Interviewer: The target is pyrimidine 5'-nucleotidase from Saccharomycetales: MTQDTPKADGIVLFVDIDNTLYTKDKGVDTLMGERINNYFQTELGLDSAHATELHQRYYREYGIALDGLLRHHKIDIDEYNRLVDDSLPLDKILKRDEPLRRMLQRLDRTKVSKLWLFTNAYKTHGERVAKLVGVDDLIDGLTYCDYYHLPLHCKPKPEAYEKAMKQAGVTDKSKCWFVDDSALNIRAAKNFGWAESAYLHYPGAPEIPAGTPGVVEISHIEDLPQVWPDIFLPEPVDNTDSTPNGTTNVSTNGNGVANGAINGSTNGIATSN

The starting design is a 73-residue minibinder: MTEEELFEELVKEIKDLLDGGMFKSLEDLYSFGEEENFGQVLYNASPEAISYLFDMYDEKGEDYVIDKIKKEL

Where do they meet?

Designer: The binder's second helix and nearby loops cover the target's Ala183, Leu184, Arg187, Asn191 and Pro206. The following loop and third helix lie along target residues Tyr59 to Gly63, while binder Tyr43 rests on target Pro156 to Pro158. All structures and binding effects here are computed predictions and may be mistaken. Each design is compared with the reference, meaning the best one so far.

Interviewer: Would Met22Asn, in the loop after the binder's first helix, hurt binding?

Designer: Yes, it's predicted to hurt. Methionine lies against the target's Leu184, Ala188 and Asn191, with a backbone hydrogen bond to Arg187. With asparagine, the binder has no reliably predicted placement. A short polar side chain probably covers this largely nonpolar patch poorly, so Met22 stays.

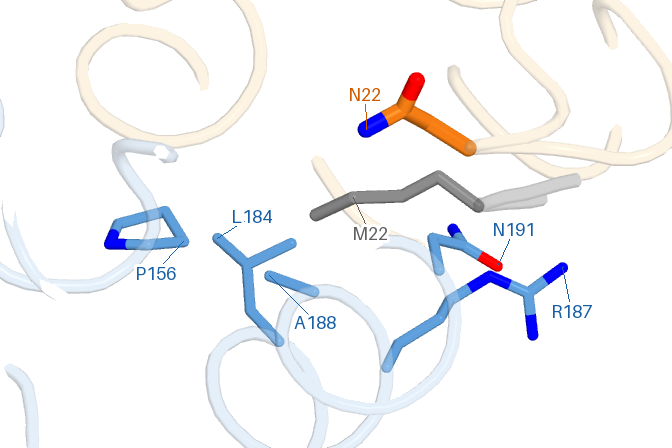
Met22Asn, with the old side chain gray, the new one orange, and target residues including Leu184, Arg187, Ala188 and Asn191 blue. Dashes in these pictures mark polar contacts in a single prediction; some don't hold up in repeat predictions, and the text doesn't count them.

Interviewer: Do Gly20Ser and Asn37Ser together give better affinity than the reference?

Designer: Yes, better predicted affinity, and this becomes the reference. At the first helix's end, Gly20 only grazes the target's Asn191, whereas serine hydrogen-bonds to it. In the loop, Ser37 keeps asparagine's contact with target Tyr59 and bonds to the backbone of Tyr59 and Arg60 instead of Gly63. Binder Phe23 slips off target Arg187. Either hydroxyl could account for the gain.

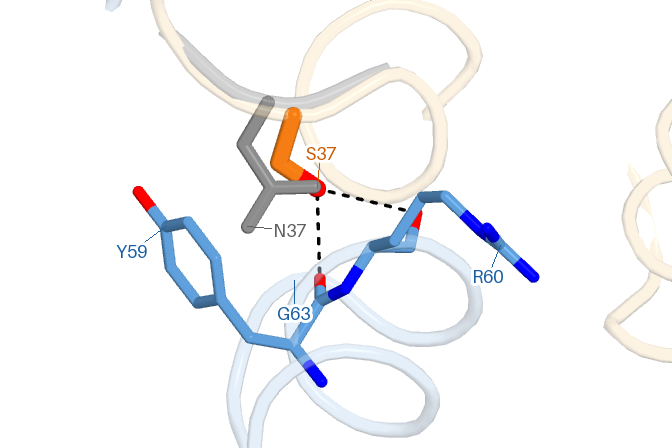
Asn37Ser beside target Tyr59, Arg60 and Gly63.

Interviewer: How does Phe54Ile, in the third helix, affect the bound state?

Designer: It's stabilised in the prediction, so Ile54 is carried forward. Phenylalanine leans on the target's Arg60, while isoleucine fits against Arg57, Arg60 and Glu61. Binder Ser51 gains a hydrogen bond to Arg57, and binder Asp55 and Asp58 form salt bridges with Arg57 and Arg60, respectively. The smaller side chain may let the helix settle against both arginines.

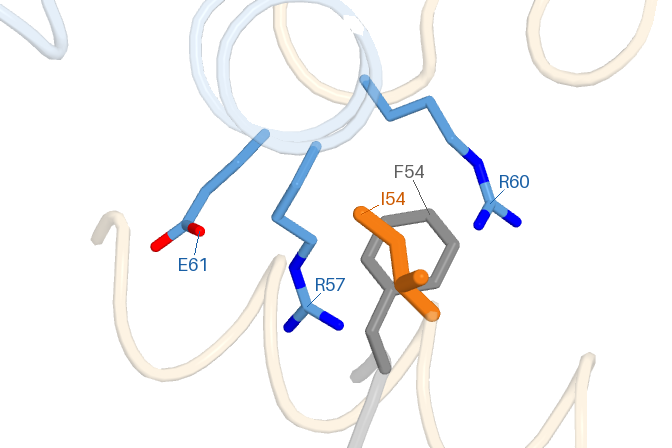
Phe54Ile beside target Arg57, Arg60 and Glu61.

Interviewer: Where does Phe32Tyr, in the second helix, land relative to the reference?

Designer: On par for predicted binding, so we keep phenylalanine. Both rings contact the target's Ala183, Leu184, Arg187 and Pro206. The hydroxyl adds hydrogen bonds to Arg187 and the Glu207 backbone, but these may only repay the cost of taking those groups away from water.

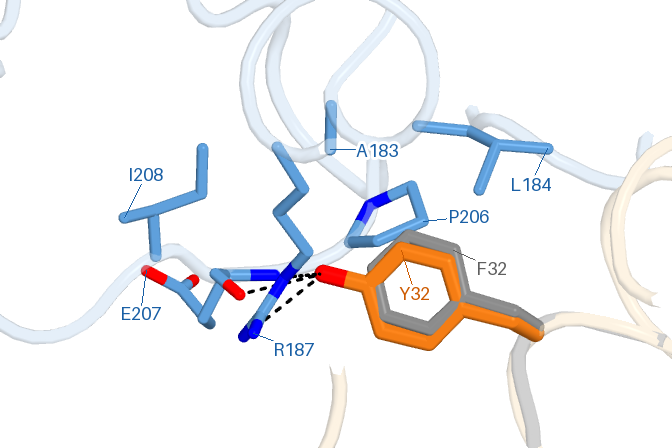
Phe32Tyr with target residues including Ala183, Leu184, Arg187, Pro206 and Glu207.

Interviewer: Characterise the effect of Asp28Pro with Gly39Asp.

Designer: Strongly unfavourable: predicted binding suffers badly, and the pair is dropped. In the reference, Asp28 in the second helix forms a salt bridge with the target's Arg187, and loop residue Gly39 bonds backbone to backbone with target Arg60. The variant has no dependable docking arrangement. Proline removes the charge and may distort the helix, while aspartate may crowd the loop. Either could be responsible.

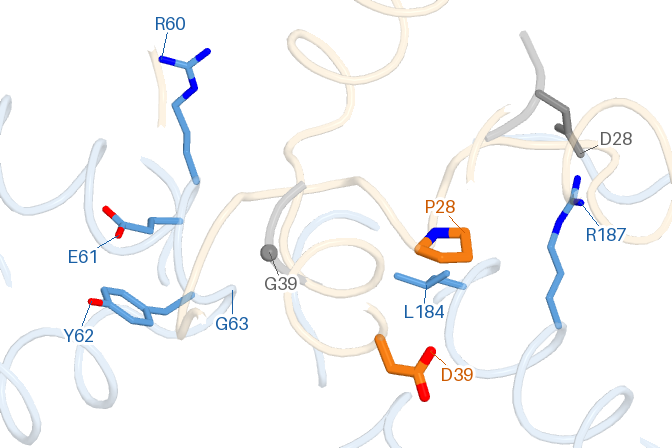
Gly39Asp and Asp28Pro, laid onto the earlier design's pose, near target Arg60 to Gly63, Leu184 and Arg187.

Interviewer: Is Lys24Ile with Gly39Leu worth synthesizing for tighter binding?

Designer: No, it's predicted to bind far worse. Loop residue Lys24 only brushes the target's Pro209, and isoleucine makes no lasting contact. Leu39 loses glycine's backbone bond and scarcely reaches target Arg60, while binder Ser37 stops resting on target Tyr59. I suspect leucine displaces the loop, though the pairing leaves that open.

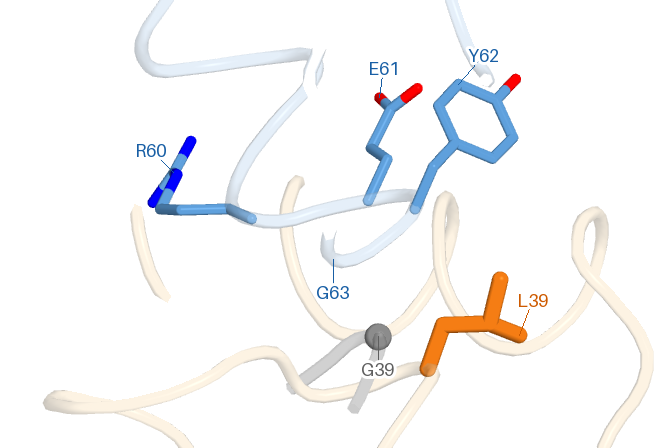
Gly39Leu beside target Arg60, Glu61, Tyr62 and Gly63.

Interviewer: Would Asp28Glu with Ile54Ala weaken the binder's hold?

Designer: Yes, the predicted hold is weaker. Glu28 preserves the salt bridge to the target's Arg187. Ala54 still touches target Arg60 but gives up Arg57 and Glu61, and binder Ser51 loses its bond to Arg57. Alanine being too small is the likelier explanation, although glutamate could contribute. Neither is kept.

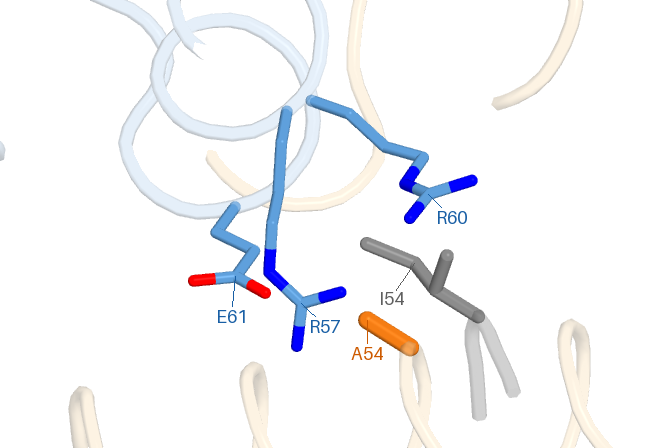
Ile54Ala beside target Arg57, Arg60 and Glu61.

Interviewer: Does Gly39Arg with Asp55Glu improve on the reference's affinity?

Designer: No, predicted affinity is much poorer. Arg39 keeps the backbone bond to the target's Arg60 and adds contact with Glu61, Tyr62 and Gly63. But Glu55 lacks aspartate's salt bridge to target Arg57, and the links from binder Ser51 to Arg57 and binder Asp58 to Arg60 vanish too. Either mutation might unseat the third helix, and the added contact evidently doesn't compensate.

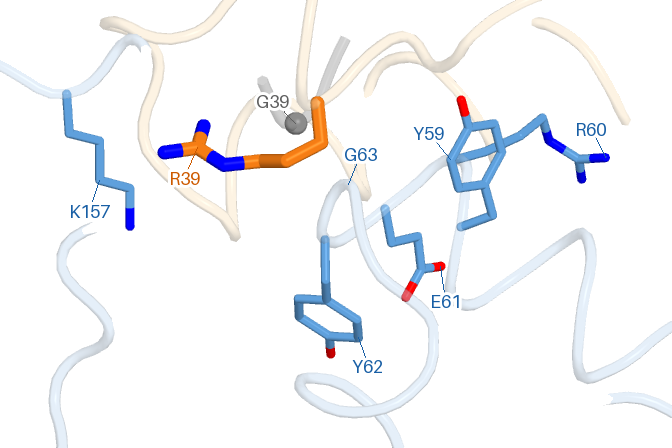
Gly39Arg near target Tyr59 to Gly63 and Lys157.

Interviewer: What do Gln40Ala and Ile50Val do to the bound state?

Designer: They're predicted to stabilise it, and both enter the reference. In the loop, Gln40 lies against the target's Gly63, whereas alanine lightly touches Tyr62, Gly63, Pro156 and Leu184. In the third helix, valine retains isoleucine's contact with target Glu61. Less bulk may ease the fit, but the contacts don't clearly explain the gain or say which mutation supplies it.

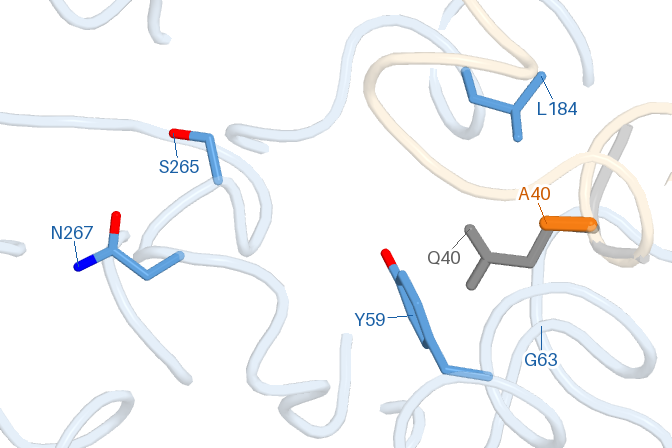
Gln40Ala with target residues including Tyr59, Gly63 and Leu184.

Interviewer: How does Tyr57Arg, in the binder's third helix, compare with the reference?

Designer: Far below it in predicted binding, so tyrosine stays. Tyrosine only skims the target's Arg60, but arginine puts a positive charge beside it. Binder Asp58 loses its salt bridge to Arg60, and binder Ile54 leaves the target's Arg57. Binder Ser51 gains a bond to target Glu61, but repulsion probably outweighs that. Even a lightly touching position can matter.

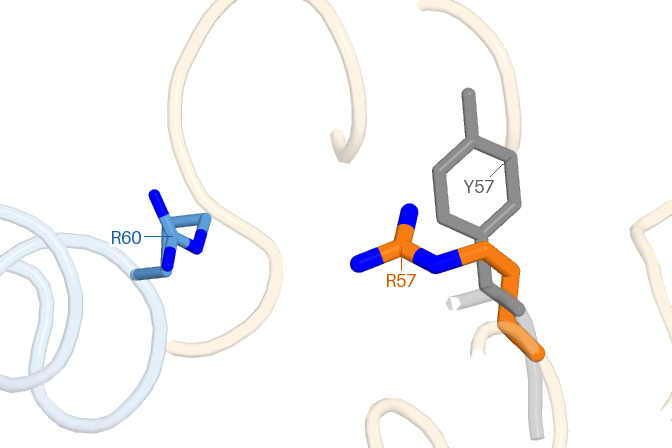
The binder's Tyr57Arg beside target Arg60.

Interviewer: How would you describe the effect of Phe23Tyr with Asp28Ser?

Designer: Unfavourable: modelled binding suffers, and both are discarded. Tyr23 makes only glancing contact with the target's Leu184, where phenylalanine sits firmly, and Ser28 gives up the Arg187 salt bridge. Binder Ser20, Met22 and Phe32 also lose contacts with target Asn191, Ala188 and Arg187, respectively, although binder Tyr43 gains Leu184. This whole side seems to loosen, through either mutation or both.

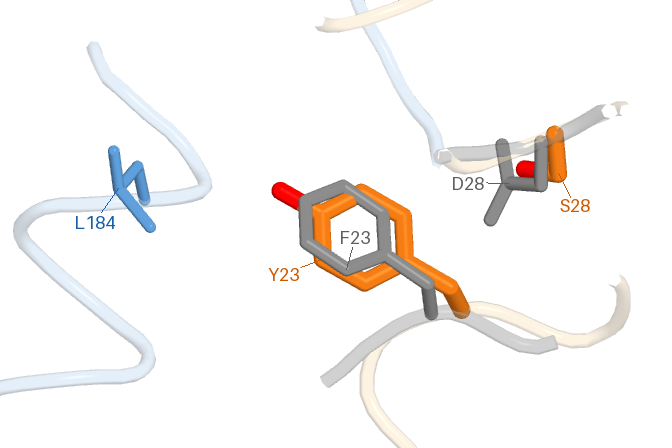
Phe23Tyr and Asp28Ser near target Leu184, with the old binder laid onto the new pose.

Interviewer: Would Phe32Leu be worth making for a tighter binder?

Designer: Yes, it's expected to bind more tightly, and it becomes the reference. Leucine keeps the ring's contacts with the target's Ala183, Leu184 and Pro206 but gives up Arg187. One helical turn away, binder Glu36 gains hydrogen bonds to target Ser182 and the backbone of Ala183 and Leu184. A smaller hydrophobic residue plausibly makes room for that glutamate to engage.

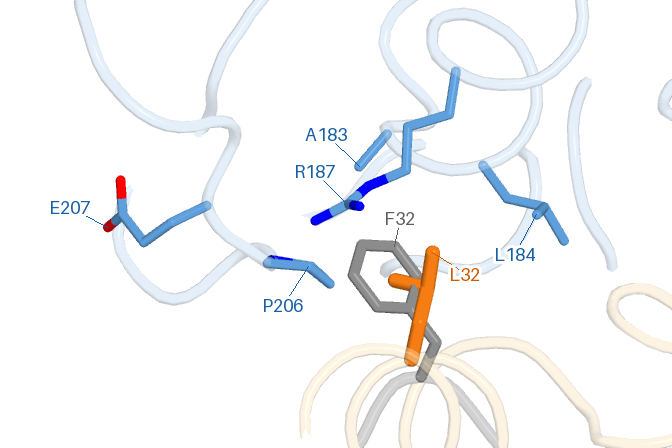
Phe32Leu with target residues including Ala183, Leu184, Arg187 and Pro206.

Interviewer: Would Met22Leu hurt how the binder sticks?

Designer: Yes, the prediction says it would. Leucine retains the backbone bond and side-chain contact with the target's Arg187 but misses Ala188 and Asn191. Binder Glu36 loses its bonds to the target's Ala183 and Leu184 backbone, while binder Tyr43 gains contact with target Pro156. Together with the asparagine result, this suggests that methionine's flexible reach matters, so it stays.

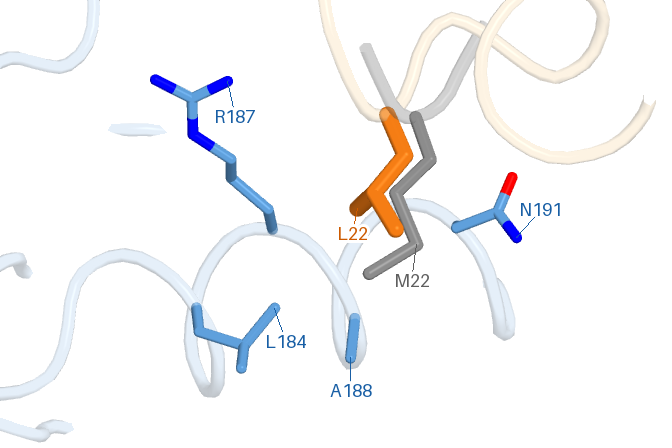
Met22Leu beside target Leu184, Arg187, Ala188 and Asn191.

Interviewer: Do Leu32Trp and Ile54Asp raise affinity above the reference?

Designer: No, computed affinity falls sharply. Trp32 adds contact with the target's Arg187, but binder Phe23, which has regained that arginine in the reference, loses it. Binder Glu36 loses bonds to target Ser182 and Ala183. Asp54 trades isoleucine's nonpolar fit for a salt bridge to target Arg60, placing a negative charge near Glu61. Crowding and repulsion are both plausible causes.

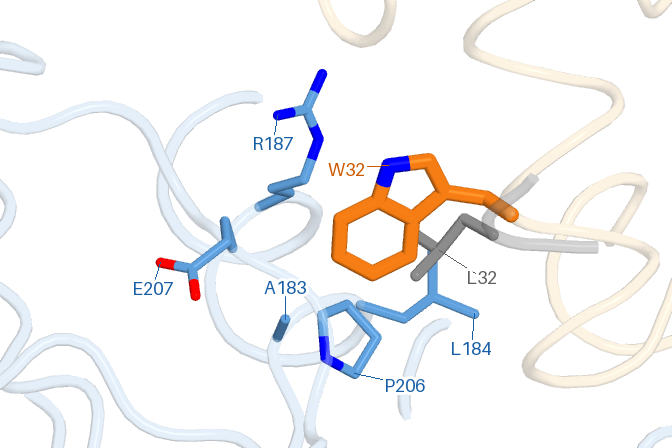
Leu32Trp with target residues including Ala183, Leu184, Arg187 and Pro206.

Interviewer: What is the impact of Glu8Lys, in the first helix, on the bound state?

Designer: It's essentially unaltered in the prediction, so Glu8 remains. Neither side chain makes persistent contact with the target, which probably explains why reversing the charge matters so little.

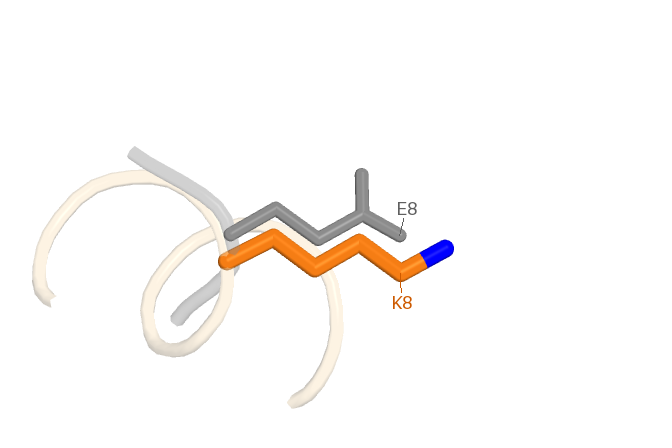
Glu8Lys, with no target residue close enough to be drawn.

Interviewer: Where does Glu35Gln with Leu73Met rank?

Designer: Level with the reference in predicted binding, and neither is adopted. In the second helix, glutamine rests on the target's Pro206 just as glutamate does, suggesting that this contact doesn't need a charge. At the binder's C-terminus, neither leucine nor methionine engages the target.

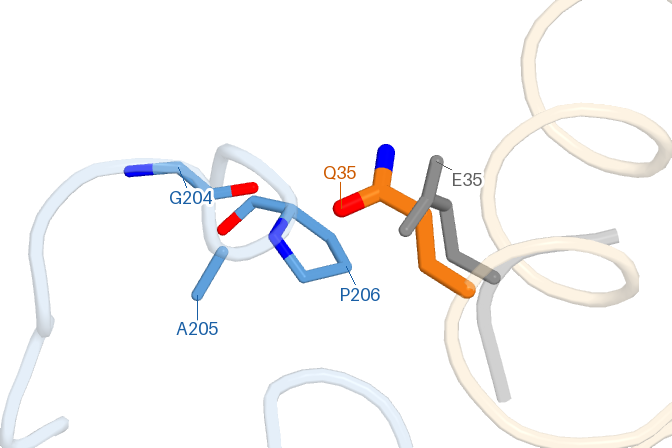
Glu35Gln beside target Gly204, Ala205 and Pro206.

Interviewer: What effect does Ser31Lys, in the second helix, have on binding?

Designer: Neutral: predicted binding is about the same, so serine stays. Although the position adjoins binder Leu32, neither serine nor lysine holds a contact with the target, so the added length and charge probably have little to act on.

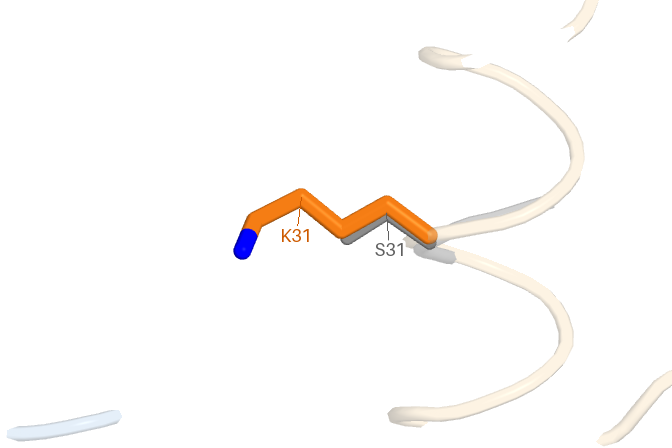
Ser31Lys, with no target residue near enough to be shown.

Interviewer: Which design comes out best overall?

Designer: The one carrying Gly20Ser, Phe32Leu, Asn37Ser, Gln40Ala, Ile50Val and Phe54Ile. It's predicted to bind far better than the start, with a confidently modelled interface: MTEEELFEELVKEIKDLLDSGMFKSLEDLYSLGEEESFGAVLYNASPEAVSYLIDMYDEKGEDYVIDKIKKEL

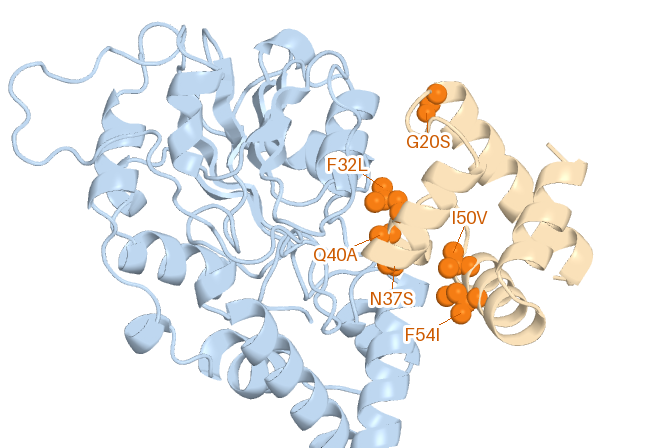
The whole final complex, with the target pale blue, the binder pale orange and side chains that differ from the start as orange spheres.

Interviewer: What does this target want from a binder?

Designer: Around the target's Ala183 to Asn191, the predictions favour long, flexible methionine at binder position 22 and a moderate hydrophobic residue at 32, with binder Glu36 bonding to target Ser182 and the adjoining backbone. The best design also holds target Arg187 with Phe23 and Asp28, and Asn191 with Ser20.

Along the target's Arg57 to Gly63, they favour compact binder residues: Ser37, Gly39, Ala40 and Val50, though these are only assessed in paired mutations. Position 54 does best with isoleucine, flanked by binder Ser51, Asp55 and Asp58 engaging the target's arginines.

They argue against positive charge at binder position 57 and shorter residues at 22. With less certainty, they discourage replacing Gly39, removing the acid at 28, or putting a tiny or acidic residue at 54. Extra contacts alone are a poor guide: the favoured side chains tend to fit while leaving their neighbours free to bond to the target.